A lone tryptophan sits near one end of a helical site lined with leucines and bordered by arginines. The site belongs to our target, an HTH AraC/XylS-type domain-containing protein from Actinomycetes.

Target sequence: MLSTAVRDLASDGAMSRPLKRSALRHALSALLIQLVSWHRGQEDFAELPPAFRDFRRLVERRFADWHDVSDYAAALGWSPRTLARASRLARGVTPKKVIDERLLLEARRLLVQTDLPVHSIGDRIGFDDPSNFTAWFRRQAGHTPSEFRAAHGHTSGADR

Starting minibinder, 83 residues: SVMKDYFKQQVRKIIARYGEPDLIAEMWDELQKQTDDILRDNGLNKVASKVAALFRKAKEEAGSPQDLLDAFKNILMKLVDMM

The predicted pose of the binder on its target:
């Protein structure tokens, strides 16, 4: 009898039902990540209060290097309290959350849209230690980078 | 607006390739959760709440898997418009 993979292909023409389910999951993630990335780019600078706009511009340039609010506050010439107030007024969140949102977006983008190893993704966005990247990602997303990639990456339908 | 057209075209491609009514109905809760997670993880809580309400309303009102497929397409099109 034909292998499970061959039988699945024959059952739905171009793609088996398990592969089609995985491909849909991937396609939706890729669409949503791209849409959110585009939205972030168009919204961030046109409608933001001037003080918060400077912070957001700096996050865009330095998020892969600077994970700490203090780096941004120092570079802007602001107290941490001033930055926190600007962030709350503009977005209703802490400056750390703003930084983490940008890091998570990039991590998810690389996990879904590239074949880079998980440790290389962490290194690329400023995590010196792969275990720190994994722990941070789990805190932000509720699952590990490897789990996210297995569910949503372009290789999710292939046997690993 | 050029980018919104691009995203709407991507939605149409997803529906054309993977838009089987029974598959969409089977995956409904998963598709809702995936969408909600990505939107909220990026600070789009108001958009996420509106989209979650659309998923719930469609689930309650659908009389068939085809209704859910049509709703899924429309929800994604509305999401693009909200952005």
């Amino acid at each position: 009898m034909l292998s499970t993979a061959v039988r699945d292909l024959a059952s739905d023409g171009a793609m088996s039902r398990p592969l089609k389910r995985s491909a849909l999951r991937h396609a939706l993630s890729a669409l949503l990540i791209q849409l959110v990335s585009w939205h972030r780019g168009q919204e961030d600078f046109a409608e933001l209060p001037p003080a918060f706009r400077d912070f957001r511009r700096l996050v865009e340039r330095r998020f892969a290097d600077w994970h700490d609010v203090s780096d941004y506050a120092a570079a802007l010439g602001w107290s941490p309290r001033t930055l926190a107030r600007a962030s709350r007024l503009a977005r209703g969140v802490t400056p750390k959350k703003v930084i983490d949102e940008r890091l998570l977006l990039e991590a998810r983008r690389l996990l879904v849209q590239t074949d880079l190893p998980v440790h290389s993704i962490g290194d690329r966005i400023g995590f010196d230690d792969p275990s720190n990247f994994t722990a941070w990602f789990r805190r932000q997303a509720g699952h590990t980078p490897s789990e996210f990639r297995a569910a949503h990456g372009h290789t999710s339908g292939a046997d690993r | 607006s050029v980018m919104k057209d691009y995203f709407k075209q991507q939605v149409r491609k997803i529906i054309a390739r993977y838009g089987e009514p029974d598959l969409i109905a089977e995956m409904w809760d998963e598709l809702q959760k995936q969408t909600d997670d990505i939107l909220r993880d990026n600070g789009l809580n108001k958009v996420a709440s509106k989209v979650a309400a659309l998923f719930r309303k469609a689930k309650e009102e659908a009389g068939s898997p085809q209704d859910l497929l049509d709703a899924f397409k429309n929800i994604l099109m509305k999401l693009v418009d909200m952005m």

That tryptophan is the target's W38, and the binder's first helix meets it with M3, K4 and F7. The binder's second helix runs along target L24, L28 and L32, with acidic side chains facing the arginines. All structures and binding changes here are computed predictions, not laboratory measurements. Each round makes its replacements in the parent sequence, meaning the best design so far, and is judged against it.

Should you prioritize Y18->F with M83->F when choosing which binders to make? There is no particular reason to, as predicted binding is about the same. Without a hydroxyl, binder F18 still lies against target K20, A23 and L24. At the binder's C-terminus, F83 keeps target L35 and H39 but gives up V36 and the backbone hydrogen bonds to H39 and Q42, which suggests those bonds are dispensable. Neither replacement is kept.

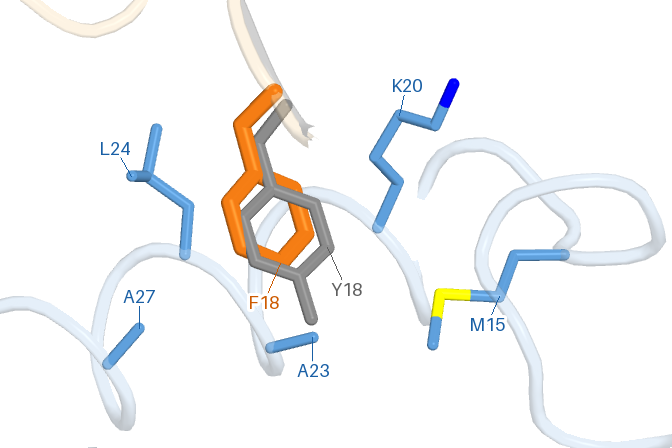
Binder Y18->F, with the old side chain gray, the new one orange, and target residues including K20, A23 and L24 blue. Throughout, dashed lines are the polar contacts of just the one model drawn; the description keeps to bonds found in a majority of the models.

If we make M3->Y and I24->V, do we lose affinity? No, modelled affinity holds about level, and the parent sequence stays. In the first helix, Y3 preserves the contact with target W38 and adds Q34, but binder K4 and F7 come off W38, so gains and losses may cancel. Binder position 24 only grazes target L24 with either side chain.

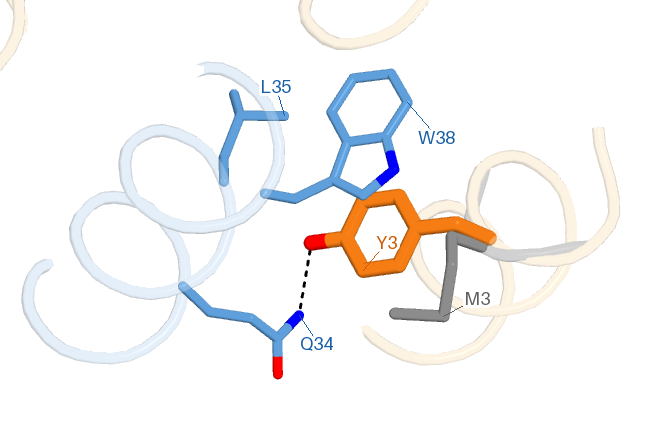
Binder M3->Y beside target Q34, L35 and W38.

Following E30->K, how does the binder compare with the parent sequence? It is predicted to bind comparably, and the replacement is set aside. In the second helix, a salt bridge to target R25 gives way to neighboring positive charges. That would usually be costly, but new contacts, including binder M27 against R25 and a backbone hydrogen bond between binder D22 and target R17, may compensate.

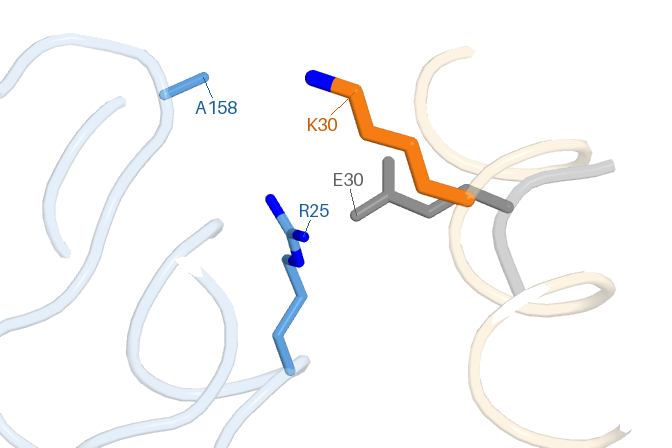
Binder E30->K with target R25 and A158.

Is the D41->E variant worse at binding than the parent sequence? No, the two are computed to be comparable. Late in the second helix, the longer glutamate retains the salt bridge to target R108 and the contact with L104, though it packs less against R108. Either acid seems to serve, and D41 remains.

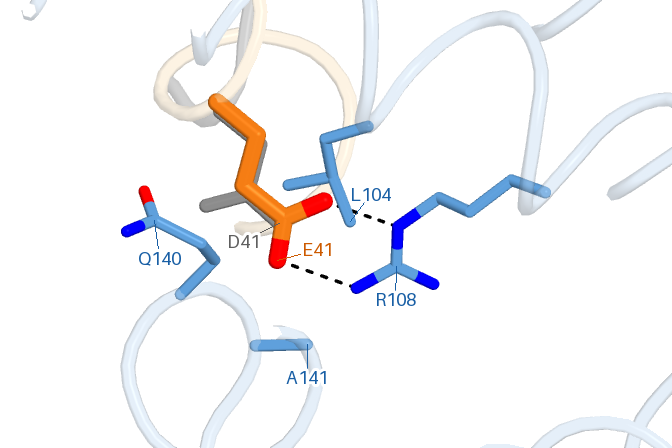
Binder D41->E near target L104 and R108.

Is M83->L likely to strengthen binding? No, it is predicted to be neutral, so methionine stays. Like phenylalanine earlier, leucine at the binder's end touches target L35 and H39 while losing V36 and the backbone hydrogen bonds. Several sizeable hydrophobic side chains apparently fit here.

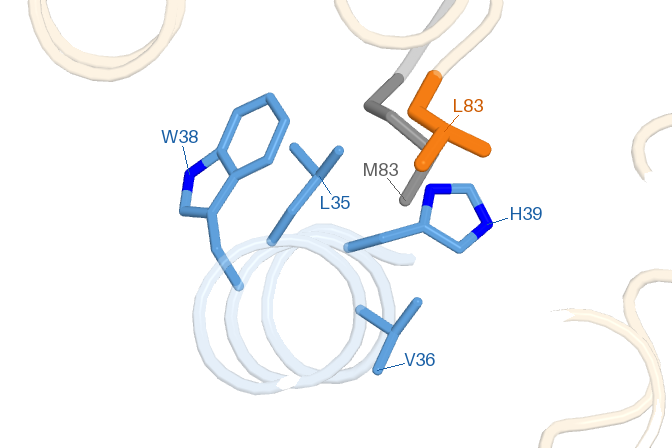
Binder M83->L among target L35, V36, W38 and H39.

Would T35->V with K57->R strengthen how the binder grips the target? Yes, the modelled grip is stronger, and both replacements enter the parent sequence. Binder position 35, in the second helix, rests on target L32 before and after. Valine has threonine's shape with a methyl in place of the hydroxyl, which plausibly suits a leucine neighbor better. Binder position 57, in the third helix, makes no lasting target contact in either form. Valine is therefore the easier explanation, but this round cannot separate the two.

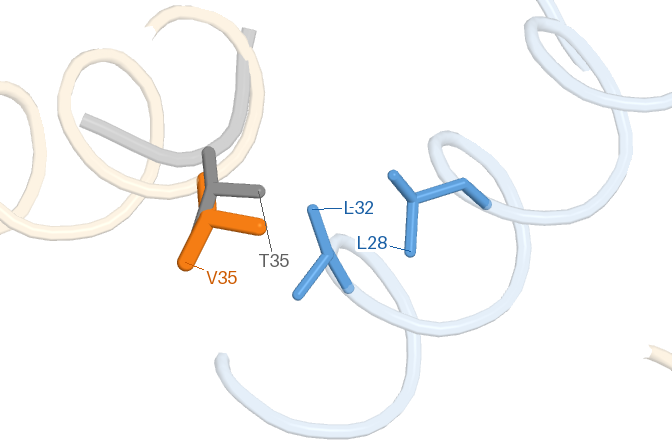
Binder T35->V next to target L28 and L32.

Does Y18->F on its own deserve priority among binders to make? Not particularly, since expected binding is essentially unchanged. The first-helix ring stays on target A23 and L24 and trades A27 for L9 and K20. Again the hydroxyl seems to matter little, and Y18 is retained.

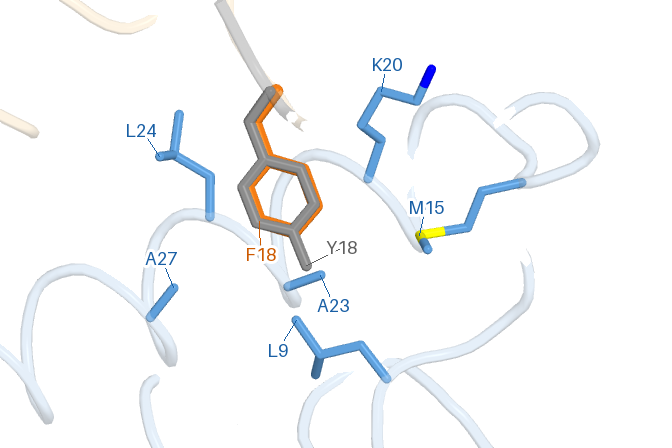
Binder Y18->F with target L9, K20, A23, L24 and A27.

If we make V35->M, do we lose affinity? Yes, predicted affinity falls, and valine stays. Methionine reaches target L28 as well as L32, while binder L76 in the fourth helix loses its contact with L28. The longer, more flexible chain may be crowding a space that its neighbors already fill.

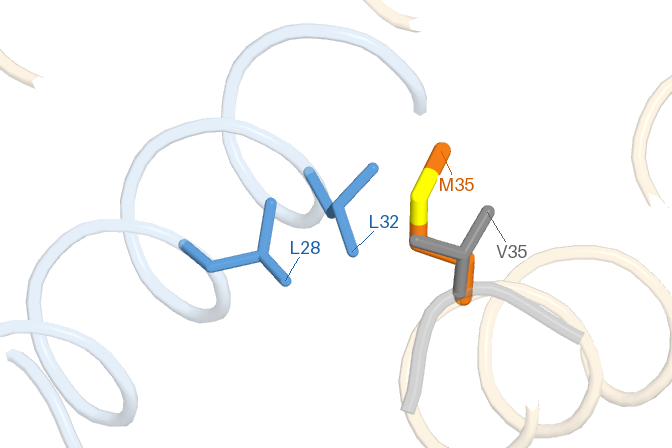
Binder V35->M beside target L28 and L32.

After E26->W and E30->Q, how does binding compare with that of the parent sequence? It is computed to be similar, and neither replacement is carried forward. These second-helix glutamates form salt bridges, E26 with target R17 and R21, and E30 with target R21 and R25. In their place, W26 leans on R21 and Q30 only brushes R25. The bridges may contribute little, as is common near solvent, or the tryptophan's packing may offset their loss.

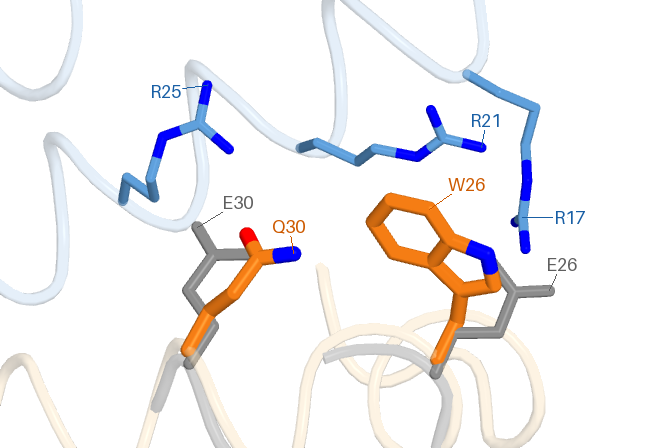
Binder E26->W and E30->Q with target R17, R21 and R25.

Is the variant with F7->I and V35->Y worse at binding than the parent sequence? Yes, it is predicted to be far worse, and both replacements are dropped. In the first helix, I7 keeps target L35 and picks up L31, but loses the phenylalanine's contacts with Q34 and W38. Binder Y35 still meets target L32, and adds packing against L28 and a hydrogen bond to its backbone. Meanwhile, binder L31 and Q34 come away from target L24 and L28, respectively. The missing ring at position 7, the bulk at position 35, or both could be responsible.

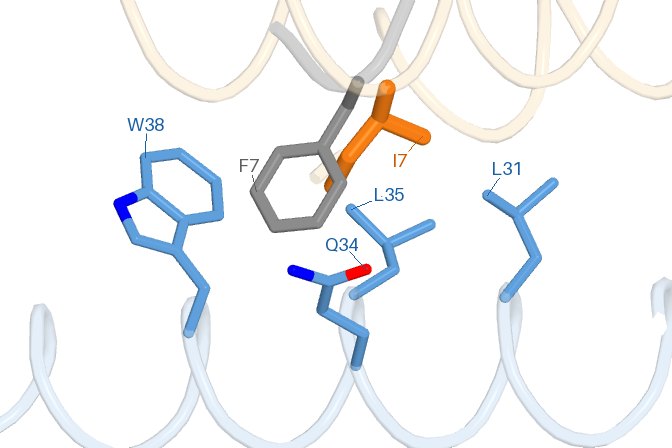
Binder F7->I among target L31, Q34, L35 and W38.

Is Y6->F likely to strengthen binding? No, its modelled effect is roughly neutral, so Y6 stays. Either ring at this first-helix position only skims target Q34, which probably leaves the hydroxyl little to influence.

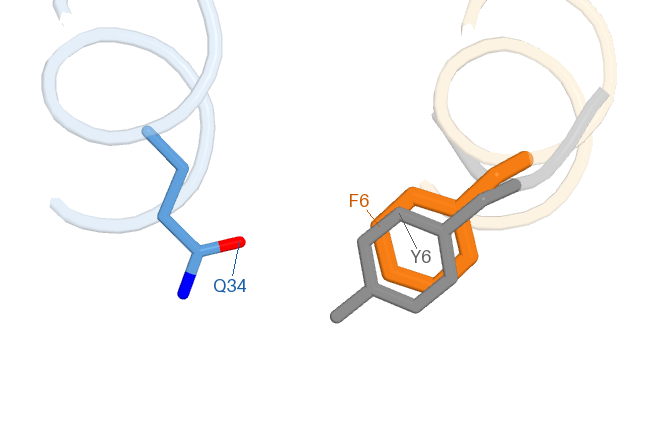
Binder Y6->F near target Q34.

Would V35->W tighten the binder's grip on the target? No, it weakens the predicted grip and is discarded. Tryptophan sits against target L32 as valine does, but binder L31 and Q34 again lose their hold on target L24 and L28. The same losses accompany tyrosine, suggesting that a large ring here disturbs the seating of the second helix.

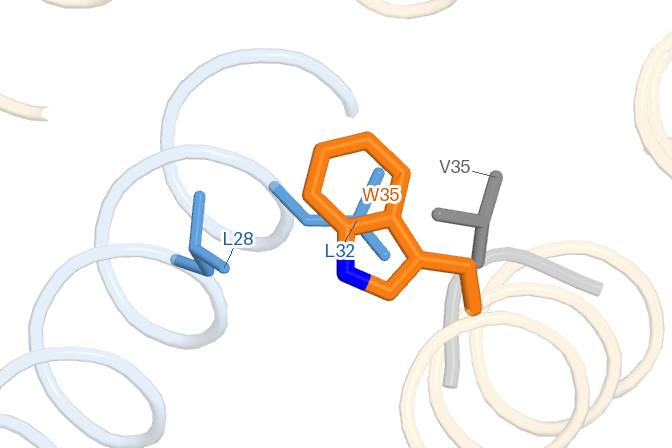
Binder V35->W with target L28 and L32.

Should you prioritize a binder carrying K4->R and M83->A? No, predicted binding falls, so the parent sequence stands. In the first helix, R4 lies against target W38 as lysine does. At the C-terminus, A83 still touches target L35 and H39 but loses V36 and the backbone hydrogen bonds. Leucine and phenylalanine lose those too without evident cost, so alanine's small hydrophobic surface is a more plausible cause, although the arginine cannot be ruled out.

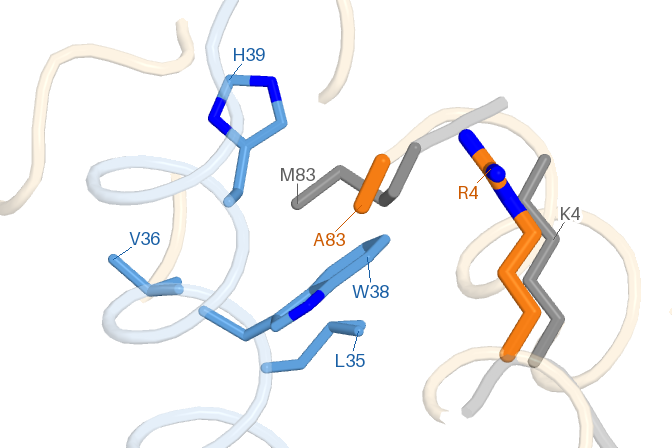
Binder M83->A and K4->R with target L35, V36, W38 and H39.

If we make S1->V, do we give up affinity? Yes, computed affinity drops, and serine is retained. At the binder's N-terminus, S1 hardly reaches target W38, and valine has no consistent target contact. The contacts do not explain this result.

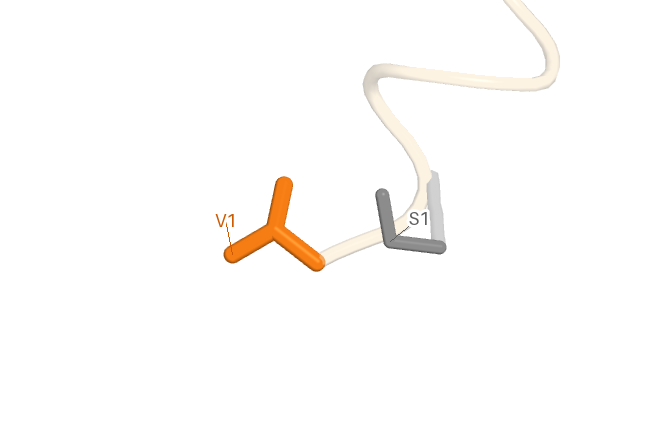
Binder S1->V, with the old binder overlaid on the new pose and no target residue near enough to draw.

Following I38->F, how does the binder compare with the parent sequence? It is predicted to bind better, and the replacement is kept. In the second helix, isoleucine touches only target L32, whereas phenylalanine spreads across L32, I33, V36 and L105. The ring appears to fill a hydrophobic patch that the shorter side chain leaves open. Nearby, binder V35 shifts from target L32 to L28, and binder D41 packs against target R108 again.

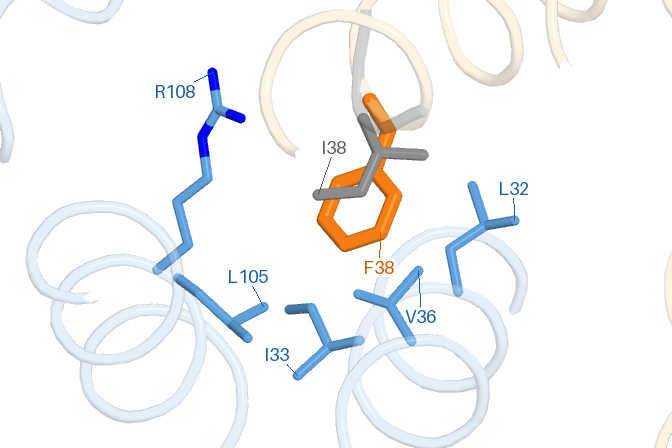
Binder I38->F among target L32, I33, V36, L105 and R108.

The best design overall carries T35->V, K57->R and I38->F. It is predicted to bind far better than the starting design, with a confidently modelled interface.

Final sequence: SVMKDYFKQQVRKIIARYGEPDLIAEMWDELQKQVDDFLRDNGLNKVASKVAALFRRAKEEAGSPQDLLDAFKNILMKLVDMM

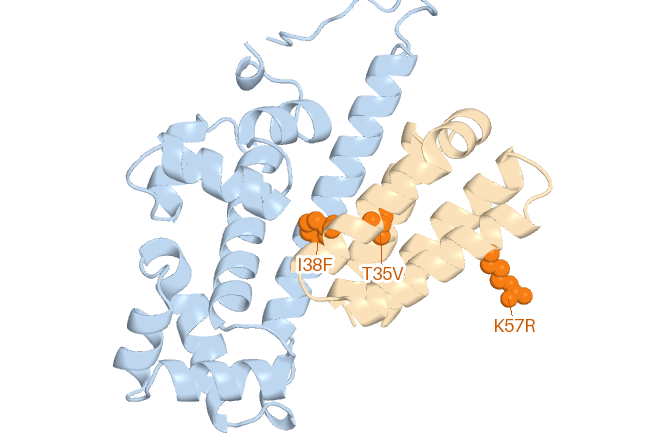
The whole final complex, with the target pale blue, the binder pale orange, and side chains that differ from the start as orange spheres.

For this target, the predictions favor a hydrophobic binder face with side chains sized to each spot. Binder position 38 does well with an aromatic ring reaching target I33, V36 and L105. One helical turn away, position 35 favors compact valine, though its gain over threonine is seen only alongside R57. Around them, binder I14, Y18, L23, M27, L31, L76 and L79 supply further packing, and binder Q34 hydrogen-bonds to target S29 and the R25 backbone. Binder M3, K4 and F7 cover target W38, while position 83 accepts methionine, leucine or phenylalanine.

Binder E20, E26, E30 and D41 pair with the target's basic residues, but the replacements tried at 26, 30 and 41 leave predicted binding about level. The clearest thing to avoid is a long or bulky side chain at binder position 35, and valine at position 1 is also disfavored. Losing the ring at position 7 or shrinking position 83 to alanine calls for caution, although each is tested only in a pair.